# Mutating a nanobody against the bacterial UPF0386 protein Q644_13560

The nanobody covered a patch of the UPF0386 protein Q644_13560 where one face of a helix lay beside short strands and their adjoining loops. The surface mixed exposed hydrophobic side chains with charged ones and offered a strand edge for backbone hydrogen bonds.

Target sequence: MVHHPRRLMLVMVSIQALTTMNISRMEQRVLHVLAQGGYIRHLREDGRICDIECYTREGYLLSDCTMAIFQQLRRKRLIESRMGSPYRISLKGRENVRAQANNR

Starting nanobody: DVQLVESGGGLVQPGGSLRLSCAASGFTSGLRIMGWFRQAPGKEREFIGAINIEFGSLFYAVSEWGRFTISRDNSKNTLYLQMNSLRPEDTAVYYCAAKVSDDSLLAEAFEYWGQGTLVTVSS

Backbone model:
Amino acid sequence: MVHHPRRLMLVMVSIQALTTMNISRMEQRVLHVLAQGGYIRHLREDGRICDIECYTREGYLLSDCTMAIFQQLRRKRLIESRMGSPYRISLKGRENVRAQANNR
Amino acid sequence: DVQLVESGGGLVQPGGSLRLSCAASGFTSGLRIMGWFRQAPGKEREFIGAINIEFGSLFYAVSEWGRFTISRDNSKNTLYLQMNSLRPEDTAVYYCAAKVSDDSLLAEAFEYWGQGTLVTVSS
Repeated sequence: MVHHPRRLMLVMVSIQALTTMNISRMEQRVLHVLAQGGYIRHLREDGRICDIECYTREGYLLSDCTMAIFQQLRRKRLIESRMGSPYRISLKGRENVRAQANNR
Repeated sequence: DVQLVESGGGLVQPGGSLRLSCAASGFTSGLRIMGWFRQAPGKEREFIGAINIEFGSLFYAVSEWGRFTISRDNSKNTLYLQMNSLRPEDTAVYYCAAKVSDDSLLAEAFEYWGQGTLVTVSS
């Protein structure tokens, strides 16, 4: 009996608790842009990401998206990239944007 | 309602700099976005950049990134456009615009427009 109902419920609760992590005001601004269809392009030098640019869906540049903010969003798994494509908001990121808006 | 008045336009030589101002008056507390557009003769109105008033987020057209800077004086309800390294191609009427929603940056989504100020870049 590997999957007791209580054990599965505790795992579900733990997953939900992880989705309410602390997100700074500037991280939230970037996530909001990405949730509306924006993306983060990255520039590589010697295999390492050396610069990033955050764009709105319309292709306009959000100037306040720093490397530090990008790294925090990536560390928290709030953004994702597939096969070297520009970073976009993840499912976890979308859930955290909605949770933060509700807590305002 | 809301009125926007641009100033600071004029004649400048290539490579020069110019600072435009936009004074907002009336019921400005509902504004969410203020921005700058330009229109050269025979061309469509072109986005330059904008600020989200509540959060201070700055948005720029890619072509103007690095040469043009938007700032806002909250105490005076004044939006600025600093233009550097000006080129003849920058010759246009420059418009201040504002809107009460924070969703679209397309020109058709802006509800309030100033009269425009002419910038001429010529040697």

All structures and mutation outcomes here were computed from predictions of the complex, and none was measured. Residues are numbered sequentially along each chain, without an antibody numbering scheme.

In the starting model, binder L58 in CDR2 and framework Y60 paired backbone to backbone with target S63 and L61, respectively. Between them, binder F59 rested against target V33, T56 and L62, while binder F55 engaged target R29. From CDR3, L105 lay on target Y60 and L106 on target E58. The framework also placed F47 against target Y60, V62 against target Y55, and W65 against target L61 and S63. Each mutant was made from, and compared with, the best design so far, called the incumbent.

## 1. L to S at position 105

Changing L to S at position 105 decreased predicted affinity. This CDR3 leucine had leaned on target Y60, and the serine mutant could not be placed reliably. A small polar group probably could not replace the hydrophobic cover over that ring. The starting design remained the incumbent.

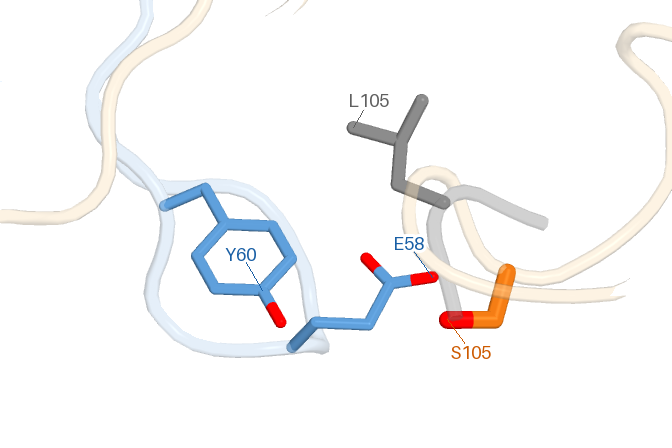
L to S at position 105, with the mutant laid onto the earlier pose, the old side chain gray, the new one orange, and target E58 and Y60 blue. The close-ups each come from a single predicted structure, whose polar contacts are dashed; a bond that most other predictions lack is treated as absent in the text.

## 2. F to Y at position 110

The mutant with F to Y at position 110 outperformed the incumbent in silico. Neither ring at this CDR3 site kept a steady contact with the target, so the contacts did not explain the benefit of the added hydroxyl. Y110 was carried forward.

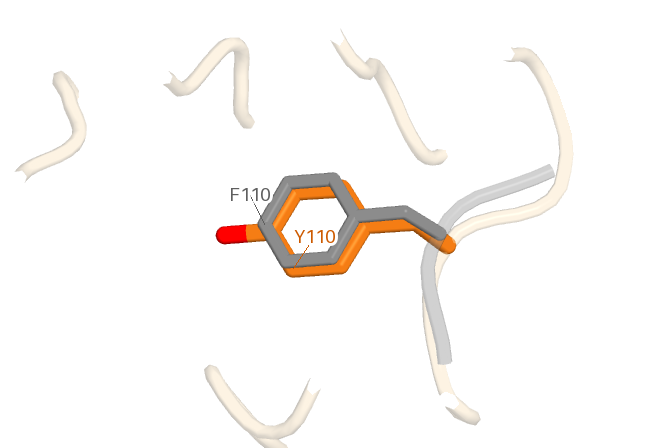
F to Y at position 110, with no target residue near enough to draw.

## 3. L to E at position 106

L to E at position 106 was predicted to be very harmful. The CDR3 leucine had packed against target E58, whereas glutamate left the binding arrangement uncertain. Losing a nonpolar surface and bringing two negative charges together could both have contributed. Leucine stayed.

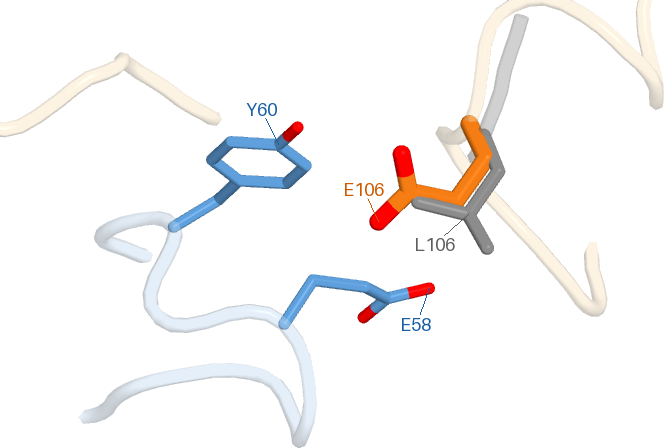
L to E at position 106, beside target E58 and Y60.

## 4. L to K at position 106

With L to K at position 106, the nanobody was a poorer predicted binder and was set aside. Lysine could in principle pair with target E58, but no dependable pose emerged. An opposite charge apparently did not make up for leucine's packing, although it cost less than glutamate had.

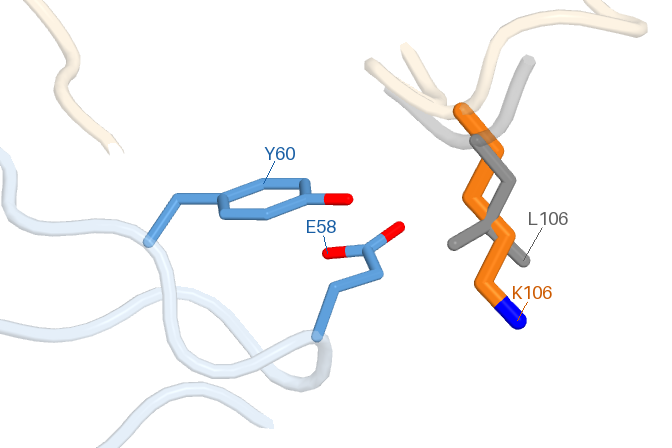
L to K at position 106, with target E58 and Y60.

## 5. L to Q at position 106

Predicted affinity decreased sharply with L to Q at position 106. The model could not settle this mutant on the target either. Since glutamine is neutral, repulsion from target E58 could not explain all three losses, and the likelier common cause was removal of the hydrophobic leucine, which was retained.

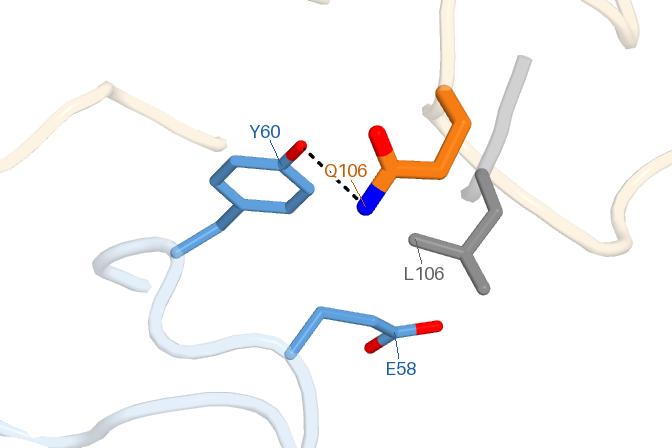
L to Q at position 106, near target E58 and Y60.

## 6. S to W at position 57

S to W at position 57 underperformed badly in silico and was dropped. The CDR2 serine had only grazed target R29 and L62, and with tryptophan the complex had no trustworthy geometry. The bulky indole may have needed more room than the site offered.

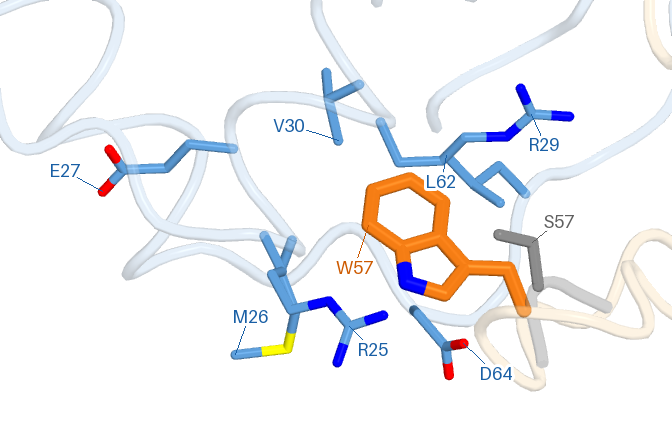
S to W at position 57, among target residues including R25, M26, R29, L62 and D64.

## 7. D to E at position 102

D to E at position 102 produced a much poorer predicted binder. The CDR3 aspartate had made slight contact with target H32 and Q36, while the glutamate mutant lacked a convincing pose. The charge was unchanged, suggesting that the extra methylene fitted poorly in the loop or against the helix. Aspartate was kept.

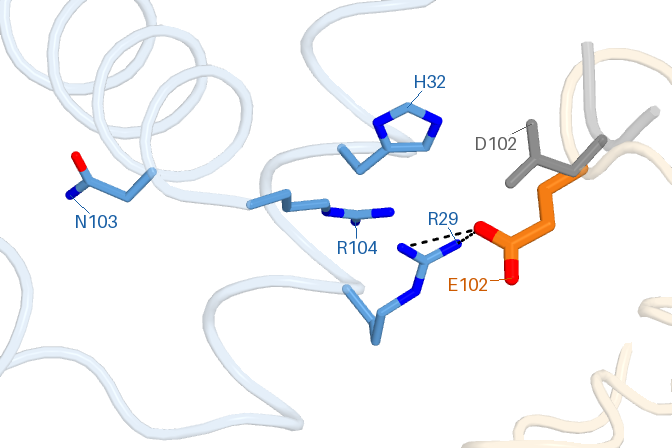
D to E at position 102, with target R29, H32, N103 and R104.

## 8. S to T at position 57

Mutating S to T at position 57 caused a large decrease in predicted affinity. Serine's light touch on target R29 and L62 gave way to an uncertain placement of the nanobody. Threonine adds only a methyl group, but branching so near the backbone may have crowded the site or strained CDR2. The incumbent stood.

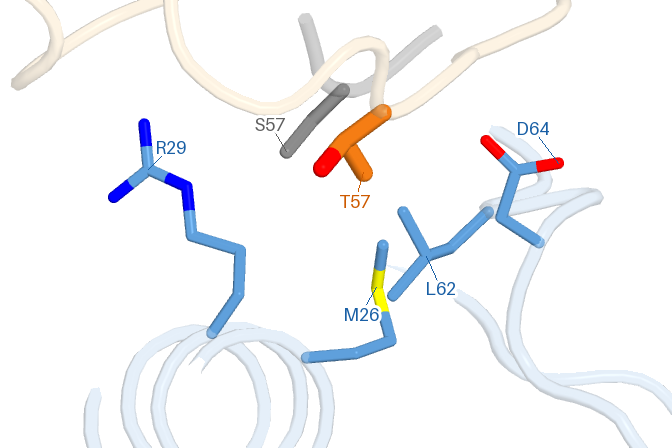
S to T at position 57, near target M26, R29, L62 and D64.

## 9. S to E at position 57

S to E at position 57 was predicted to be harmful and was not adopted. Unlike serine, glutamate packed against target R29 and formed a salt bridge with it. Binder L58 gained a backbone hydrogen bond to target D64, while binder L105 lost one to target E58. Accommodating the longer side chain may have cost more than the ion pair returned.

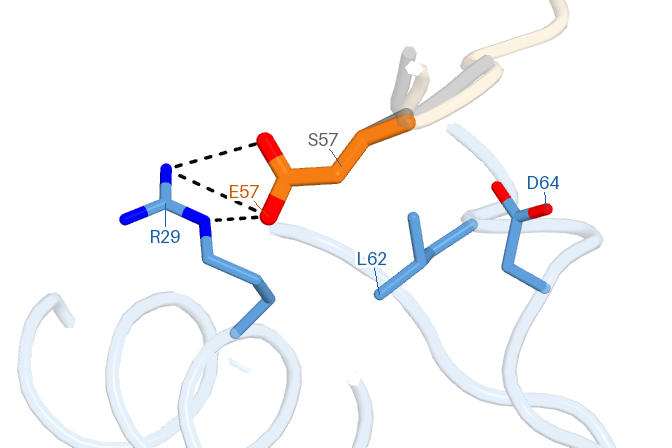
S to E at position 57, beside target R29, L62 and D64.

## 10. S to D at position 57

Predicted affinity was essentially unchanged by S to D at position 57. Aspartate turned serine's faint contacts into packing against target R29 and L62, and added a salt bridge to that arginine. Shorter than glutamate and lacking threonine's beta branch, it seemed to fit, but offered no advantage. Serine remained.

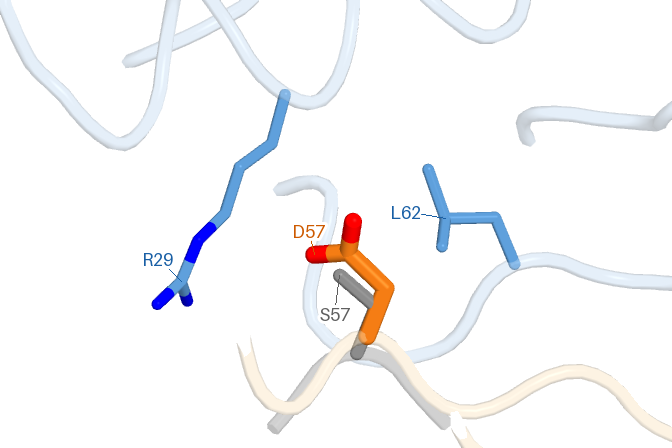
S to D at position 57, with target R29 and L62.

## 11. S to T at position 101

S to T at position 101 gave a better predicted binder. Neither residue at this CDR3 position touched the target consistently, but other contacts shifted. Target H32 gained packing from binder F55 and a hydrogen bond from binder D102, and binder L105 reached target T56. Binder V62 lost its contact with target Y55. Threonine may have acted indirectly by shaping the loop. The new incumbent carried T101 and Y110.

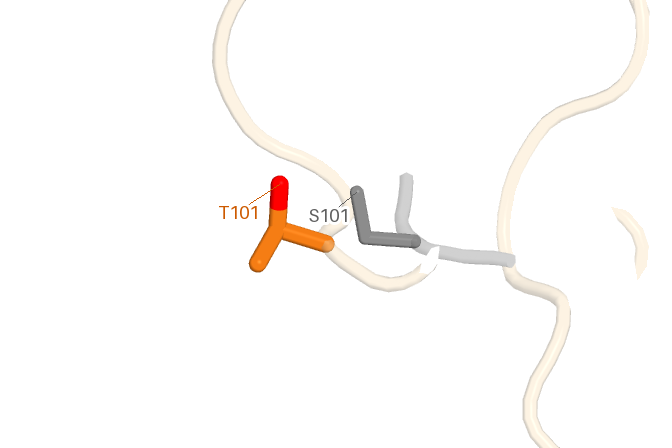
S to T at position 101, with no target residue within drawing range.

## 12. F to Y at position 59

The mutant with F to Y at position 59 greatly underperformed the incumbent in silico. This CDR2 phenylalanine had nestled against target V33, T56 and L62, and tyrosine yielded no reliable complex. Its hydroxyl probably lacked space or a hydrogen-bond partner in that mostly nonpolar patch. F59 was retained.

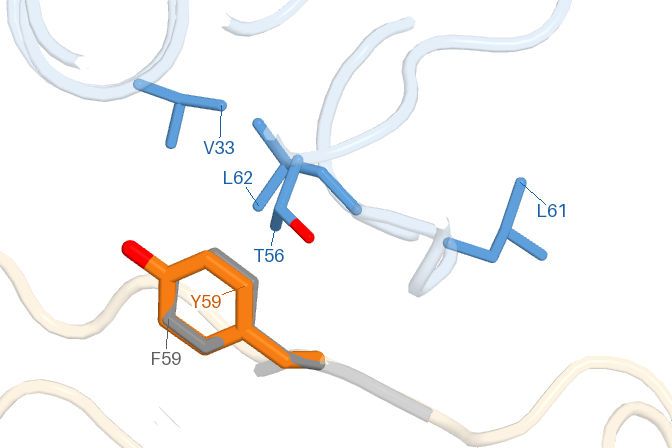
F to Y at position 59, among target V33, T56, L61 and L62.

## 13. F to L at position 55

Predicted affinity increased greatly with F to L at position 55. In CDR2, leucine preserved the backbone hydrogen bond to target R29 and the packing on target H32. It gave up phenylalanine's packing against target R29, which binder S57 now contacted instead. The smaller side chain may have let the loop sit more comfortably on the helix. L55 joined T101 and Y110 in the incumbent.

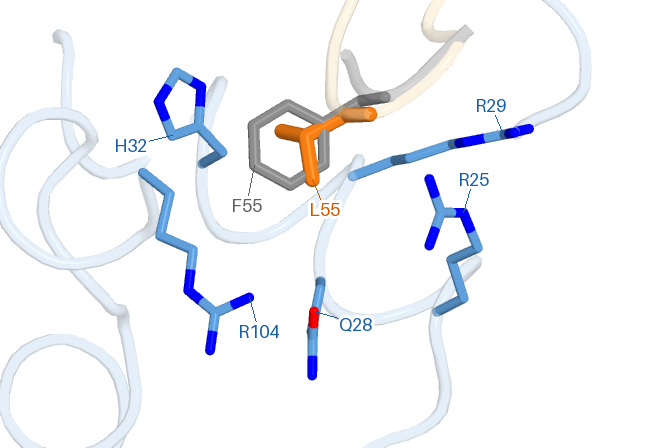
F to L at position 55, with target R25, Q28, R29, H32 and R104.

## 14. L to Q at position 105

L to Q at position 105 made a poorer predicted binder and was discarded. Leucine had spanned target T56, E58 and Y60, with a backbone hydrogen bond to E58, whereas glutamine made only a hydrogen bond to that glutamate. Binder L106 shifted from target E58 to target Y60, which binder A107 also reached, and binder D102 lost its backbone hydrogen bond to target Q36. As with serine, a polar residue seemed an inadequate substitute for leucine's packing.

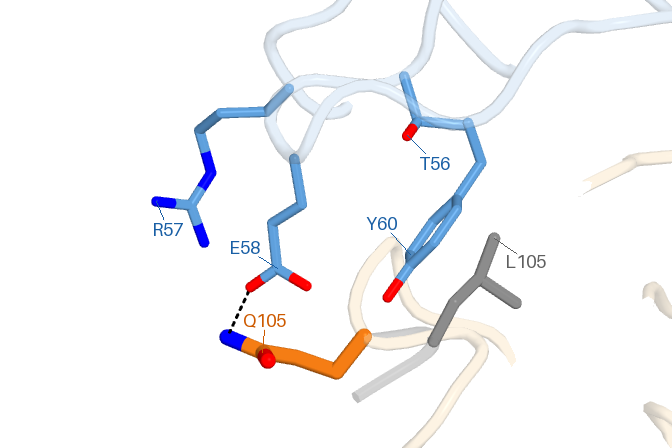
L to Q at position 105, beside target T56, R57, E58 and Y60.

## 15. L to R at position 58

L to R at position 58 was predicted to be harmless, though no improvement. Arginine kept this CDR2 residue's backbone pairing with target S63, adding another hydrogen bond there and a salt bridge to target D64. The cost of desolvating and ordering a long charged side chain may have cancelled those gains. The incumbent kept leucine.

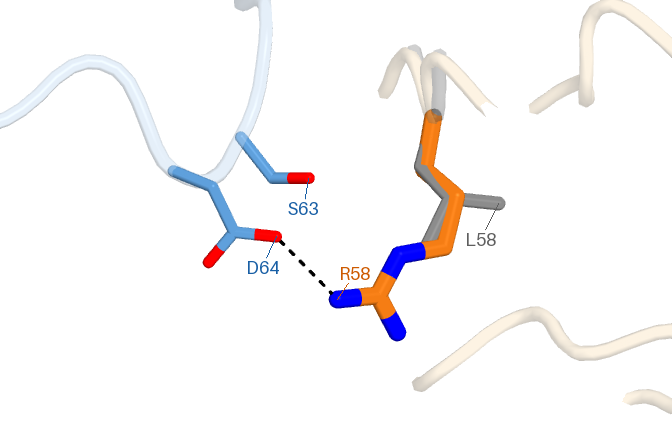
L to R at position 58, near target S63 and D64.

## 16. S to Y at position 104

Changing S to Y at position 104 lowered predicted affinity. The CDR3 serine had just brushed target E58, while tyrosine packed and hydrogen-bonded with target R57. Binder L106 gained contact with target Y60, but binder L105 came away from target T56. The new contacts may have pulled the loop from a better arrangement, and serine stayed.

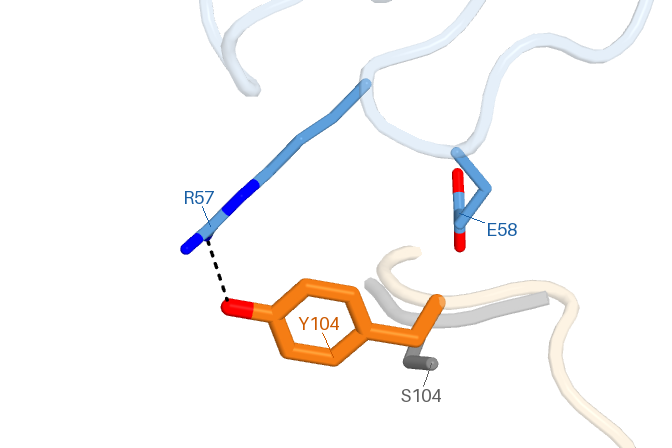
S to Y at position 104, with target R57 and E58.

## 17. G to P at position 56

G to P at position 56 was predicted to be strongly harmful. Glycine had scarcely met target R29. Proline gained a backbone hydrogen bond to it, but binder S57 lost its packing on the same arginine. Proline's ring restricts the backbone and may have excluded a CDR2 conformation that glycine allowed. The mutation was rejected.

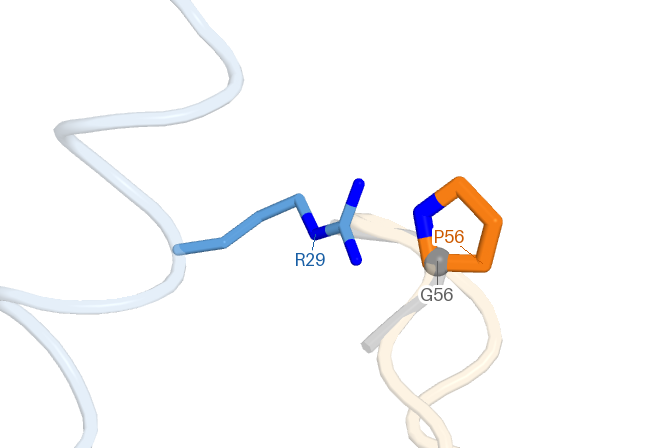
G to P at position 56, beside target R29.

## 18. R to S at position 32

The mutant with R to S at position 32 roughly matched the incumbent in silico and did not replace it. Neither CDR1 residue held a lasting target contact, consistent with a peripheral site. Binder D102 gained a hydrogen bond to target Q36 without evident benefit.

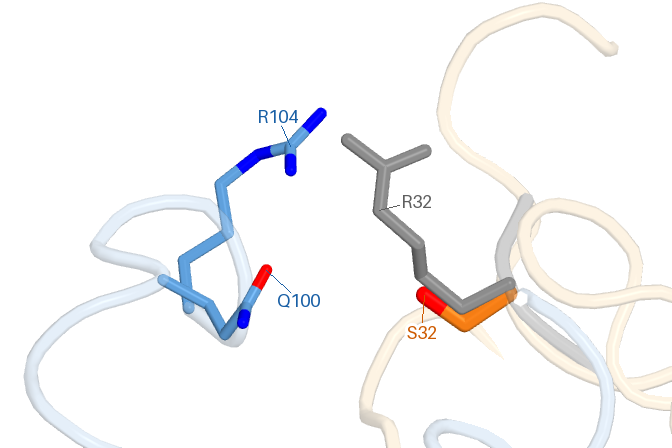
R to S at position 32, with target Q100 and R104.

## 19. L to W at position 58

L to W at position 58 underperformed in silico and was not kept. Tryptophan preserved the backbone pairing with target S63 and added a hydrogen bond to it. Binder V62 regained target Y55, while binder S57 lost its packing against target R29. Since flexible arginine had been tolerated, the broad, rigid ring may have nudged CDR2 out of place.

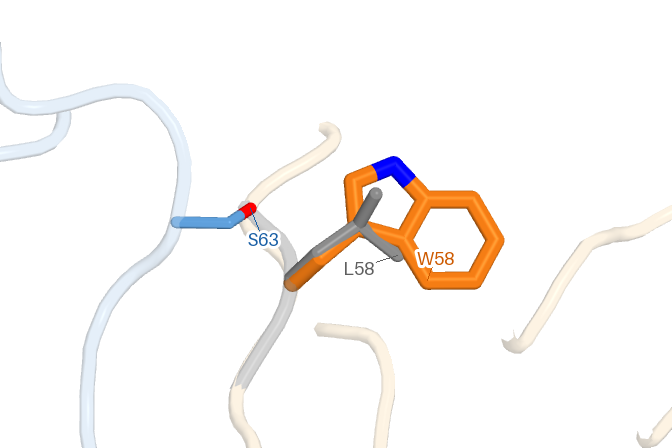
L to W at position 58, next to target S63.

## The final design and what this target wants

The best design combined F to L at position 55, S to T at position 101 and F to Y at position 110. It was a far better predicted binder than the starting nanobody, with a confidently modelled interface.

Final nanobody: DVQLVESGGGLVQPGGSLRLSCAASGFTSGLRIMGWFRQAPGKEREFIGAINIELGSLFYAVSEWGRFTISRDNSKNTLYLQMNSLRPEDTAVYYCAAKVTDDSLLAEAYEYWGQGTLVTVSS

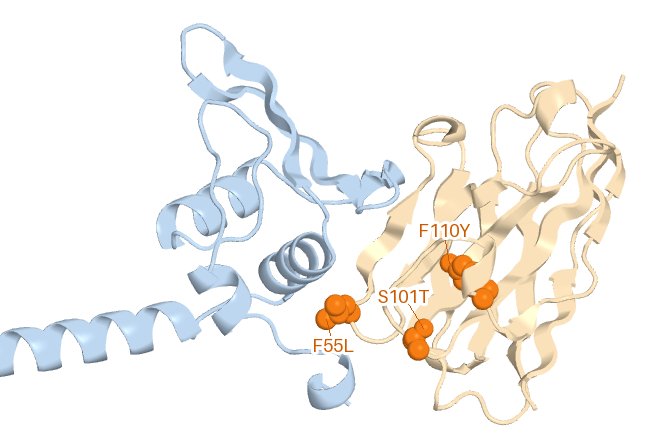
The whole final complex, with the target pale blue, the binder pale orange and the side chains that differ from the start as orange spheres.

The predictions favored backbone pairing along the target's strand edge, through binder L58 and Y60, surrounded by hydrophobic packing. Phenylalanine at binder position 59 suited the patch of target V33, T56 and L62, and leucines at 105 and 106 suited the region around target E58 and Y60. Framework F47 and W65 added aromatic contacts but were never varied.

Toward the helix, the predictions favored compact binder residues: leucine over phenylalanine at 55, glycine at 56, serine or aspartate at 57, and aspartate over glutamate at 102. Threonine at 101 and tyrosine at 110 were predicted to help without steady contacts of their own.

The changes to avoid, by these predictions, were polar or charged residues at 105 and 106, a ring hydroxyl at 59, proline at 56, extra length or beta branching at 57, and large aromatics at 57, 58 or 104. New salt bridges to target R29 or D64 brought no predicted gain, suggesting that fit and loop shape mattered more on this surface than added charge pairs.